The target is a DUF6314 domain-containing protein from Streptomyces.

Target sequence: MGEFWPVADALAYLTGSWRVERSVRDRASGAEGRFTGTTVFSPSSSISPASPLDDRGDRGDGLLHHESGVFTWQGTSRPAERTLWFLPGPRAGTAAVRFSDGRPFHDLDLATGRHVADHPCAADLYRGEFTVFAADRWRTVWRVGGPAKDLLLTTEYTRTP

Starting minibinder sequence: SIDSAKLGRIYYDIFQGDYFEAYKEVKELLEENEANPTFTPEEKKALEKLLKELKEKIEEEKQ

Structure prediction before any mutation:
Amino acid sequence: MGEFWPVADALAYLTGSWRVERSVRDRASGAEGRFTGTTVFSPSSSISPASPLDDRGDRGDGLLHHESGVFTWQGTSRPAERTLWFLPGPRAGTAAVRFSDGRPFHDLDLATGRHVADHPCAADLYRGEFTVFAADRWRTVWRVGGPAKDLLLTTEYTRTP
Amino acid sequence: SIDSAKLGRIYYDIFQGDYFEAYKEVKELLEENEANPTFTPEEKKALEKLLKELKEKIEEEKQ
């Protein structure tokens, strides 16, 4: 497949609920993990007033990304969850993604149906590749490289009704 | 013993680079153990070491 699914408005595309299948592979050690669950992108205006985004001025313009499910690491399964903020980006249709406490994480521009983002963290570099295949399917591949780290996180998202 | 749901969240956040959330979760576990001790000395030591490592990564990220 050489064609991608262009998305002019990333936040509009992401809004809603998605089934998540994620693999985690530590290529340095050979250890493996897996996450299965649900990601919901909800309008941030419907989120608690205690949000760390309250002082940033653009309330109600973005999405709360909340992901929950089961994380299995080397055969042991545990509940897991994660929250990110997807705010309007500097250009129309783009997003600025932040961690739950508001710290910058990465940008997102799906206009061509594909995007590459970097997040340096100490001596580690997180590189994310985003691919949109259809109105109801997209994928991320995050690679984490550093002095003692070689992680690969591959995630398939399928929209749920 | 350590709450497995919270431990799973900690590792999940670490793998995805959210060291600040992982730090908060480790700190909460240690505070809960101070109020109602349930960890072995070895478990407590491991969490304290992890807490220091996460703090260092958070401080480096701010640079």

All structures and binding effects described here are computed predictions, not measurements.

In the first round, the binder carrying L7E and E21G is predicted to underperform the starting design. Binder L7, in helix 1, has no steady target contact, while E21, in helix 2, hydrogen-bonds to target S100. Glycine gives up that side chain and may loosen the helix, but the variant has no reliable pose to separate the two effects. The starting design remains the incumbent, the best so far.

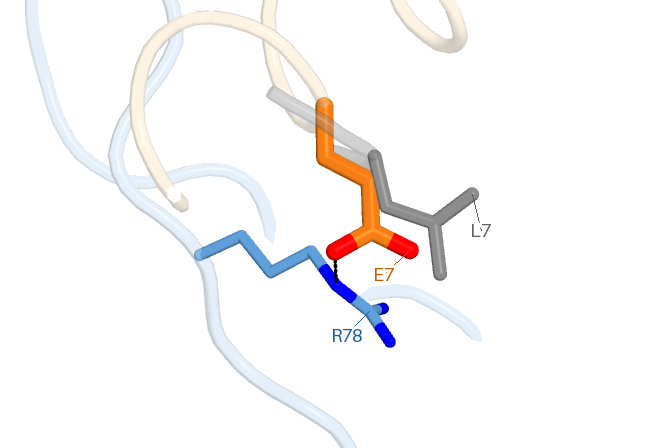
L7E near target R78, with the old side chain gray, the new one orange and target residues blue. Here and below, any dashes link polar atoms that lie close in one sampled model; some don't hold up in repeat predictions, and the text doesn't count them.

Introducing Y12I and F15V greatly decreases predicted affinity. In helix 1, binder Y12 hydrogen-bonds to target R22 and E67 and rests against F35, F71 and A80, while binder F15 meets target F71, W73 and L151. The variant cannot be placed with confidence, and with two rings removed together, neither substitution alone can be blamed.

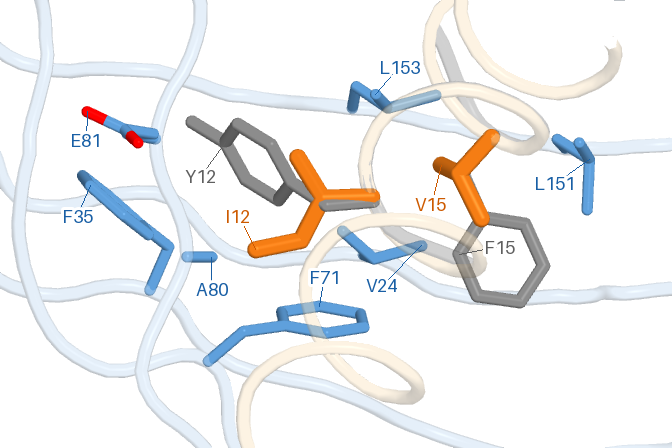
Y12I and F15V laid onto the incumbent's pose, with target F35, F71, A80 and L151.

Versus the incumbent, L7S with Q16M is predicted to bind about equally well. Binder S7 only grazes target R78. At the end of helix 1, binder Q16 hydrogen-bonds to target R22 and R82, whereas methionine simply lies against both. Arginine has a hydrocarbon stem as well as a charged tip, so packing may compensate for the lost bonds. A tie leaves the incumbent in place.

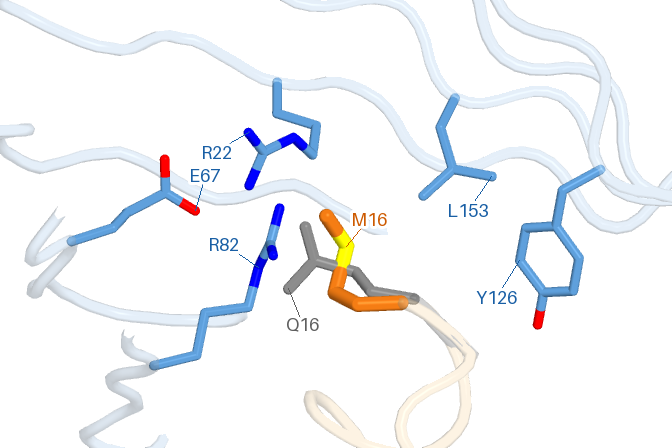
Q16M with target R22, E67 and R82.

G8L and G17P together do essentially nothing to modelled binding. Binder L8 reaches from helix 1 to target W73, T76, S77 and R78, and P17, in the following loop, meets target F105, where the glycines made only glancing contacts. However, binder Q16 and Y19 lose hydrogen bonds, which may cancel the added packing.

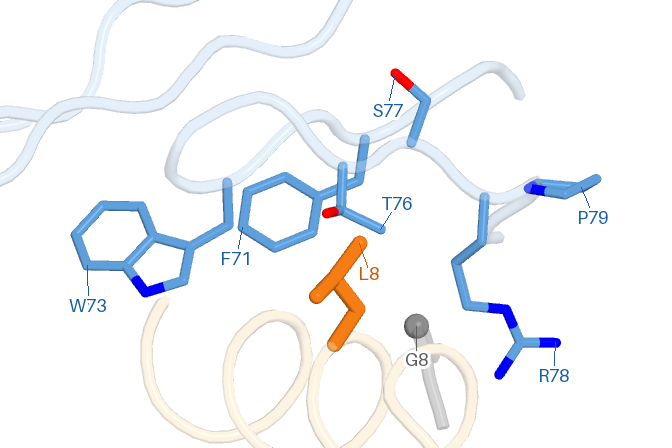
G8L with target W73, T76, S77 and R78.

With G17W and E21R installed, the design is expected to be an equivalent binder. The tryptophan settles against a hydrophobic patch of target F105, Y126, W142, V144 and L153, while binder position 21 trades its hydrogen bond to target S100 for one to the E81 backbone. Bonds to target R22 and K149 disappear, so filling this patch may again cost as much as it gains.

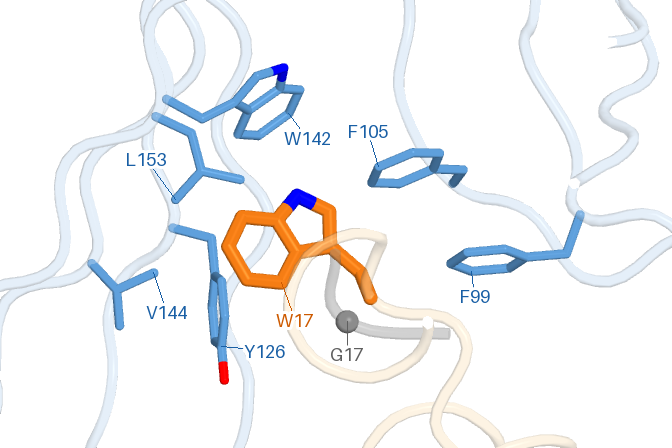
G17W with target F105, Y126, W142, V144 and L153.

The binder carrying Q16N and E61K falls short of the incumbent in predicted binding. Asparagine shortens the reach toward target R22 and R82. In helix 3, binder E61 forms a salt bridge with target R103, hydrogen-bonds to H119 and touches C121. Lysine could be repelled by that arginine, though no dependable pose confirms this.

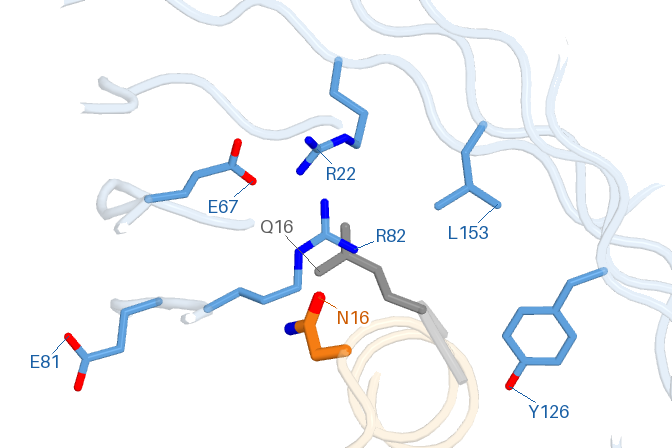
Q16N with target R22, E81 and R82.

Introducing Q16I and E61M lowers computed affinity. Both replace polar side chains, giving up their bonds to target R22 and R82 at one site and R103 and H119 at the other. Since methionine was tolerated at binder position 16, isoleucine's branching near the backbone may fit poorly, but the pose is uncertain and neither change is isolated.

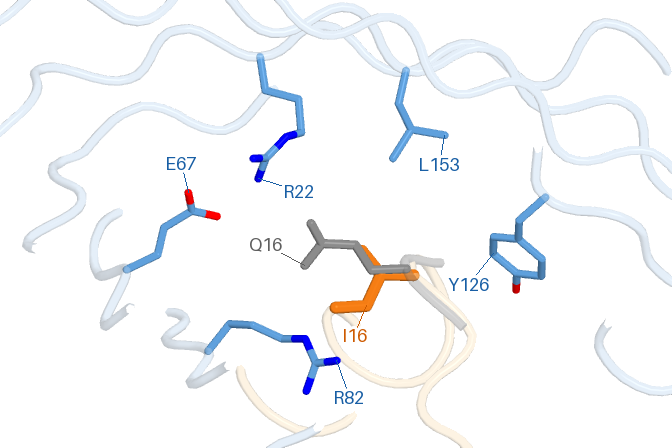
Q16I with target R22, R82 and L153.

Versus the incumbent, L7P with D18P is predicted to bind far worse. Binder D18 normally leans on target F99 from the loop. Proline restricts the backbone and lacks an amide hydrogen, so it may distort both that loop and helix 1. No trustworthy pose emerges.

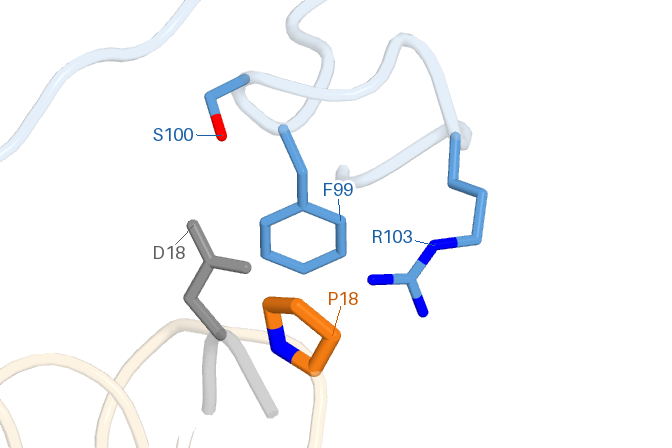
D18P with target F99, S100 and R103.

The modelled effect of S4T with Y12F is to reduce binding. Binder S4, early in helix 1, has no stable contact, while phenylalanine at position 12 lacks the hydroxyl that bonds to target R22 and E67. That loss is the likelier cause in this design, although the variant's placement is unresolved.

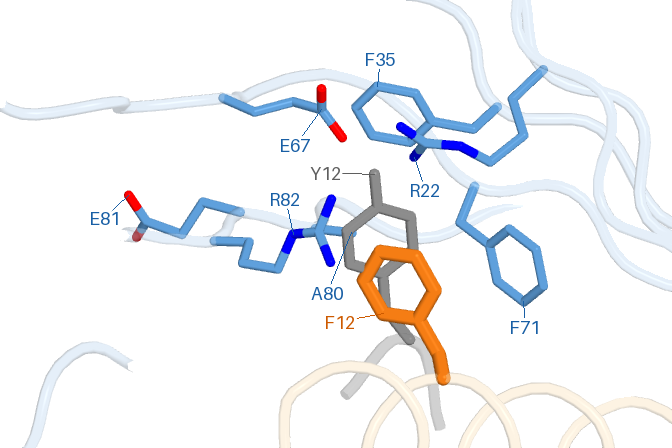
Y12F with target R22, F35, E67 and F71.

With Y12F and E21N installed, the design is predicted to be an inferior binder. Asparagine may disturb the bond to target S100, and again there is no firm pose. Two setbacks sharing Y12F suggest that the starting design benefits from the tyrosine hydroxyl.

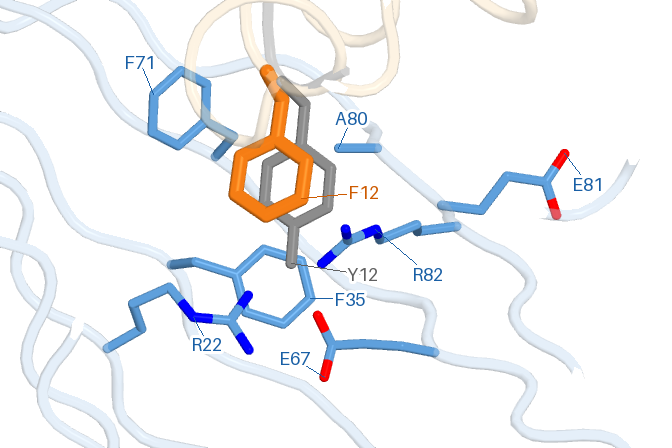
Y12F laid onto the incumbent's pose, with target R22, E67 and A80.

The binder carrying F15Y and D18E roughly matches the incumbent in predicted binding. The pose shifts: binder Y15 leaves target F71 and W73 to hydrogen-bond with R22 and R82 and touch W142 and L153. Meanwhile, binder E18 loses hold of target F99, and binder Y12 loses target E67 and A80. The new contacts seem merely to replace old ones.

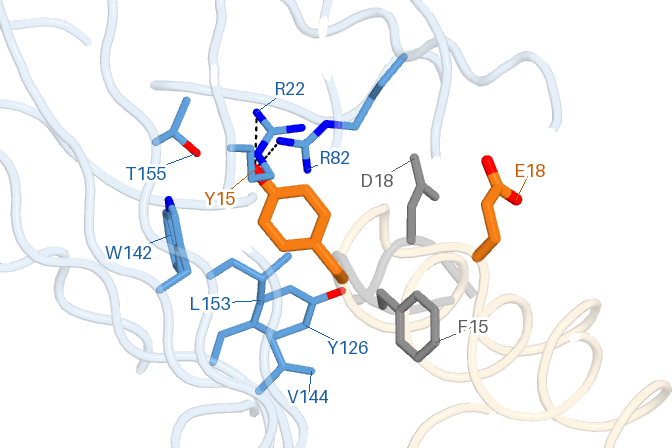
F15Y and D18E with target R22, R82, W142 and L153.

Introducing L7E and Y12L decreases predicted affinity. Leucine stays hydrophobic but cannot reproduce tyrosine's bonds to target R22 and E67. The bound arrangement is unclear, and L7E also appeared in an earlier setback, so either substitution may contribute.

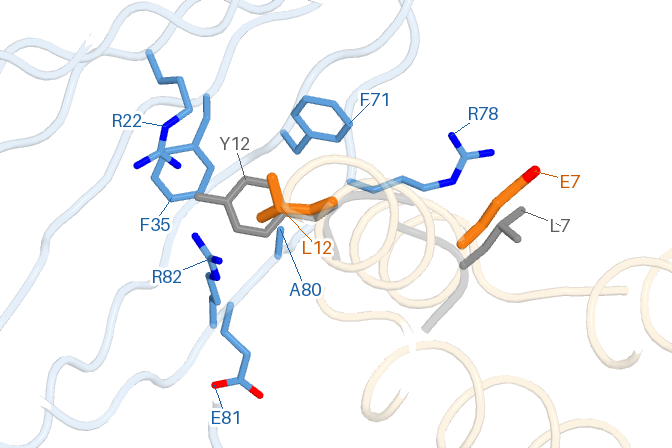
Y12L and L7E laid onto the incumbent's pose, with target R22, F35, F71 and R78.

Versus the incumbent, Q16D with E21L is computed to bind worse. Aspartate might seem suited to target R22 and R82, but it is shorter than glutamine, and leucine's side chain cannot hydrogen-bond to target S100. Without a reliable pose, poor reach at binder position 16 is only one possibility.

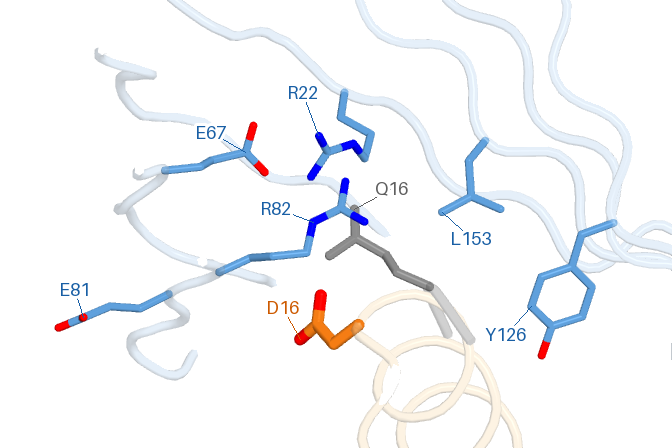
Q16D with target R22, E67 and R82.

R9D and E61Y together leave predicted binding essentially unchanged. In helix 1, binder position 9 trades contact with target A80 for a salt bridge to R78. Binder Y61 lies against target R103 and C121, giving up the glutamate's salt bridge. The pose shifts, parting binder Y12 from target E67 and binder F15 from target F71, so gains and losses appear to balance.

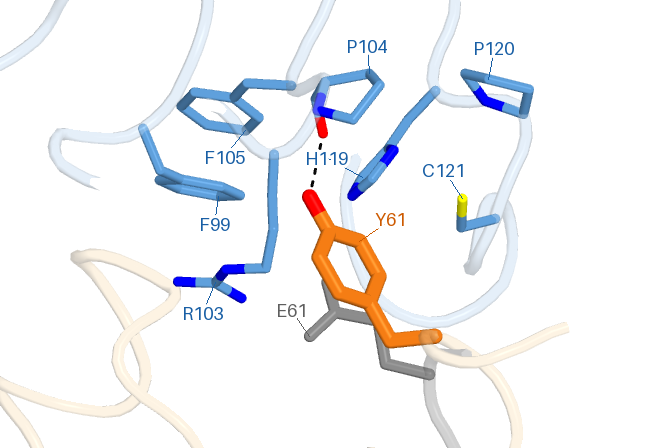
E61Y with target R103, H119 and C121.

With Y11I and F15V installed, the design is predicted to be a far superior binder. In helix 1, binder Y11 had no steady contact, but I11 now sits against target F71 and W73. Binder V15, one turn along, keeps both rings while releasing target L151. Two compact, branched side chains may fit this aromatic surface better than two bulky ones. F15V fared badly alongside Y12I, so its partner evidently matters. This variant becomes the incumbent.

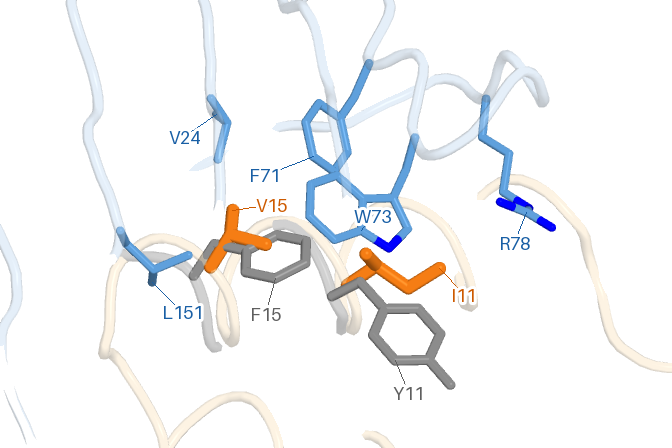
F15V and Y11I with target V24, F71, W73 and L151.

The binder that adds Q16L and E61W outperforms the new incumbent in modelled binding. Binder L16 rests on target R82 without glutamine's hydrogen bonds, while W61 spreads over target F99, R103, H119 and C121. In the incumbent, binder E61 only touched target C121, so there was no salt bridge left to lose. Nonpolar packing plausibly explains the gain, and both substitutions carry forward.

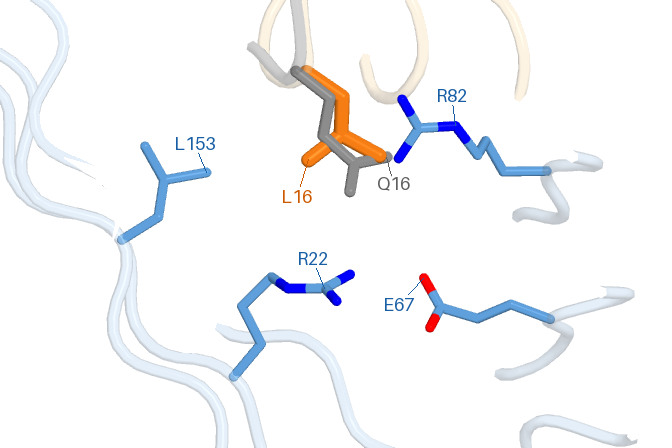
Q16L with target R22, R82 and L153.

Introducing I11F and W61D sharply decreases predicted affinity. Binder F11, though larger than isoleucine, only brushes target F71 and W73. Binder D61 gains a salt bridge to target R103 but loses F99 and H119. The charge pair apparently cannot repay the packing lost across the two sites, and neither substitution is kept.

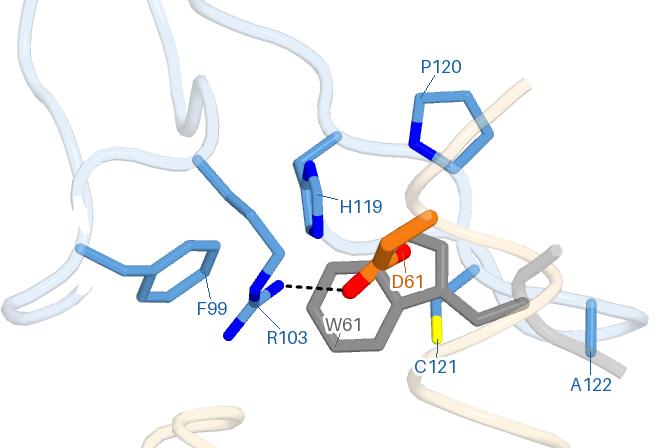
W61D with target F99, R103, H119 and C121.

Versus the incumbent, D13N with W61M is predicted to bind better. In helix 1, binder D13 hardly reached target E81 and R82, whereas N13 hydrogen-bonds to the backbone of target E81. Asparagine supplies a hydrogen-bond donor and removes a negative charge near that glutamate. Binder M61 retains only target C121, so the contacts point toward N13, though the pairing prevents firm credit. Both enter the incumbent.

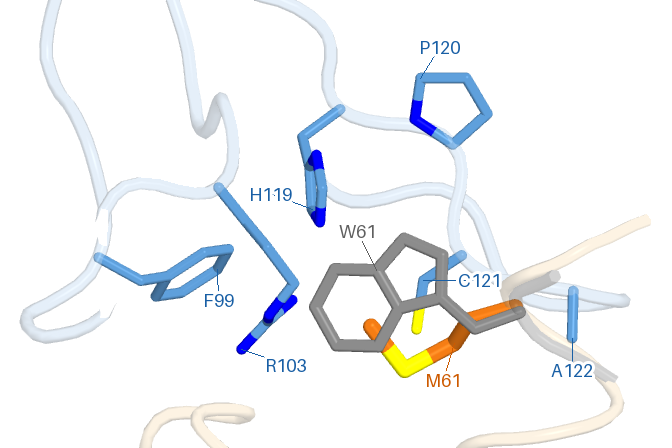
W61M with target F99, R103, H119 and C121.

Y12N and L51Y together do essentially nothing to computed binding. Binder N12 still touches target F71 and A80 but loses the bonds to R22 and E67, and binder N13 loses its bond too. Binder position 51, in helix 3, makes no steady contact either way. The contacts do not explain why these losses are tolerated, and the incumbent stays.

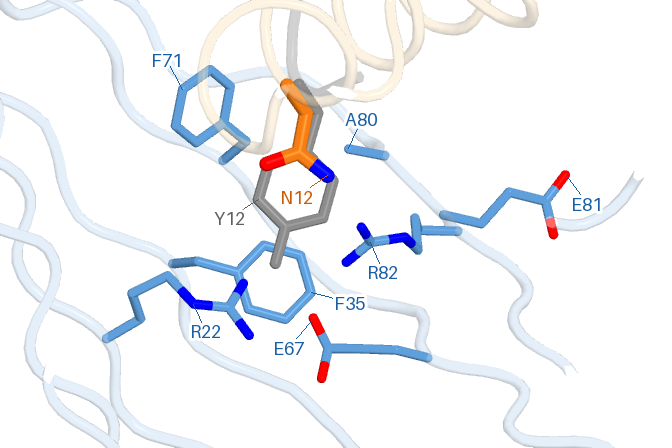
Y12N with target R22, E67, F71 and A80.

The best design overall carries Y11I, D13N, F15V, Q16L and E61M, and is predicted to bind far better than the start, with a confidently modelled interface.

Final sequence: SIDSAKLGRIIYNIVLGDYFEAYKEVKELLEENEANPTFTPEEKKALEKLLKELKEKIEEMKQ

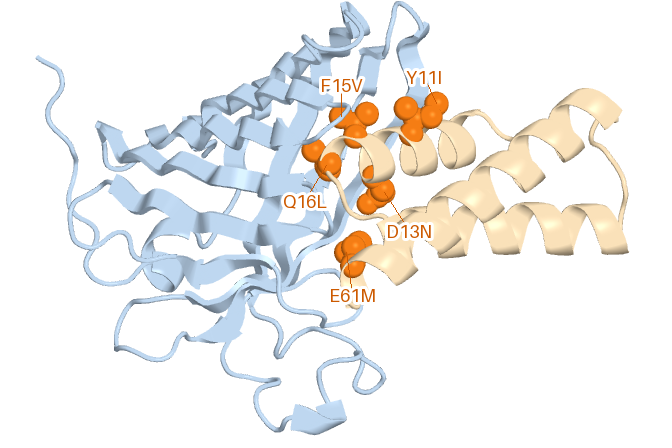
The final complex, with the target pale blue, the binder pale orange and side chains that differ from the start as orange spheres.

The predictions favor a binder whose first helix fits closely against the target's strands. Compact hydrophobic side chains at binder positions 11 and 15, here isoleucine and valine together, suit target F71 and W73. Tyrosine is the safest choice at binder position 12, combining packing with bonds to target R22 and E67, although asparagine is tolerated in the final design. Binder position 13 appears to suit a neutral donor for the target E81 backbone, and position 16 a leucine against target R22 and R82.

Beyond that helix, the favored design keeps binder D18, F20 and E21 along the target's F99 to D101 loop, binder Y19 bonded to target Y126 and K149, and binder K57 paired with target D124. At binder position 61, the predictions lean toward methionine or tryptophan against target C121, with no need for a salt bridge. They argue against an aromatic ring at binder position 11, purely nonpolar replacements at 12, short polar or beta-branched residues at 16, lysine or aspartate at 61, and prolines at 7 and 18, though each preference rests on paired substitutions. Extra contacts bring no predicted gain in the rounds where they shift the pose or fill the glycine sites at the expense of existing bonds.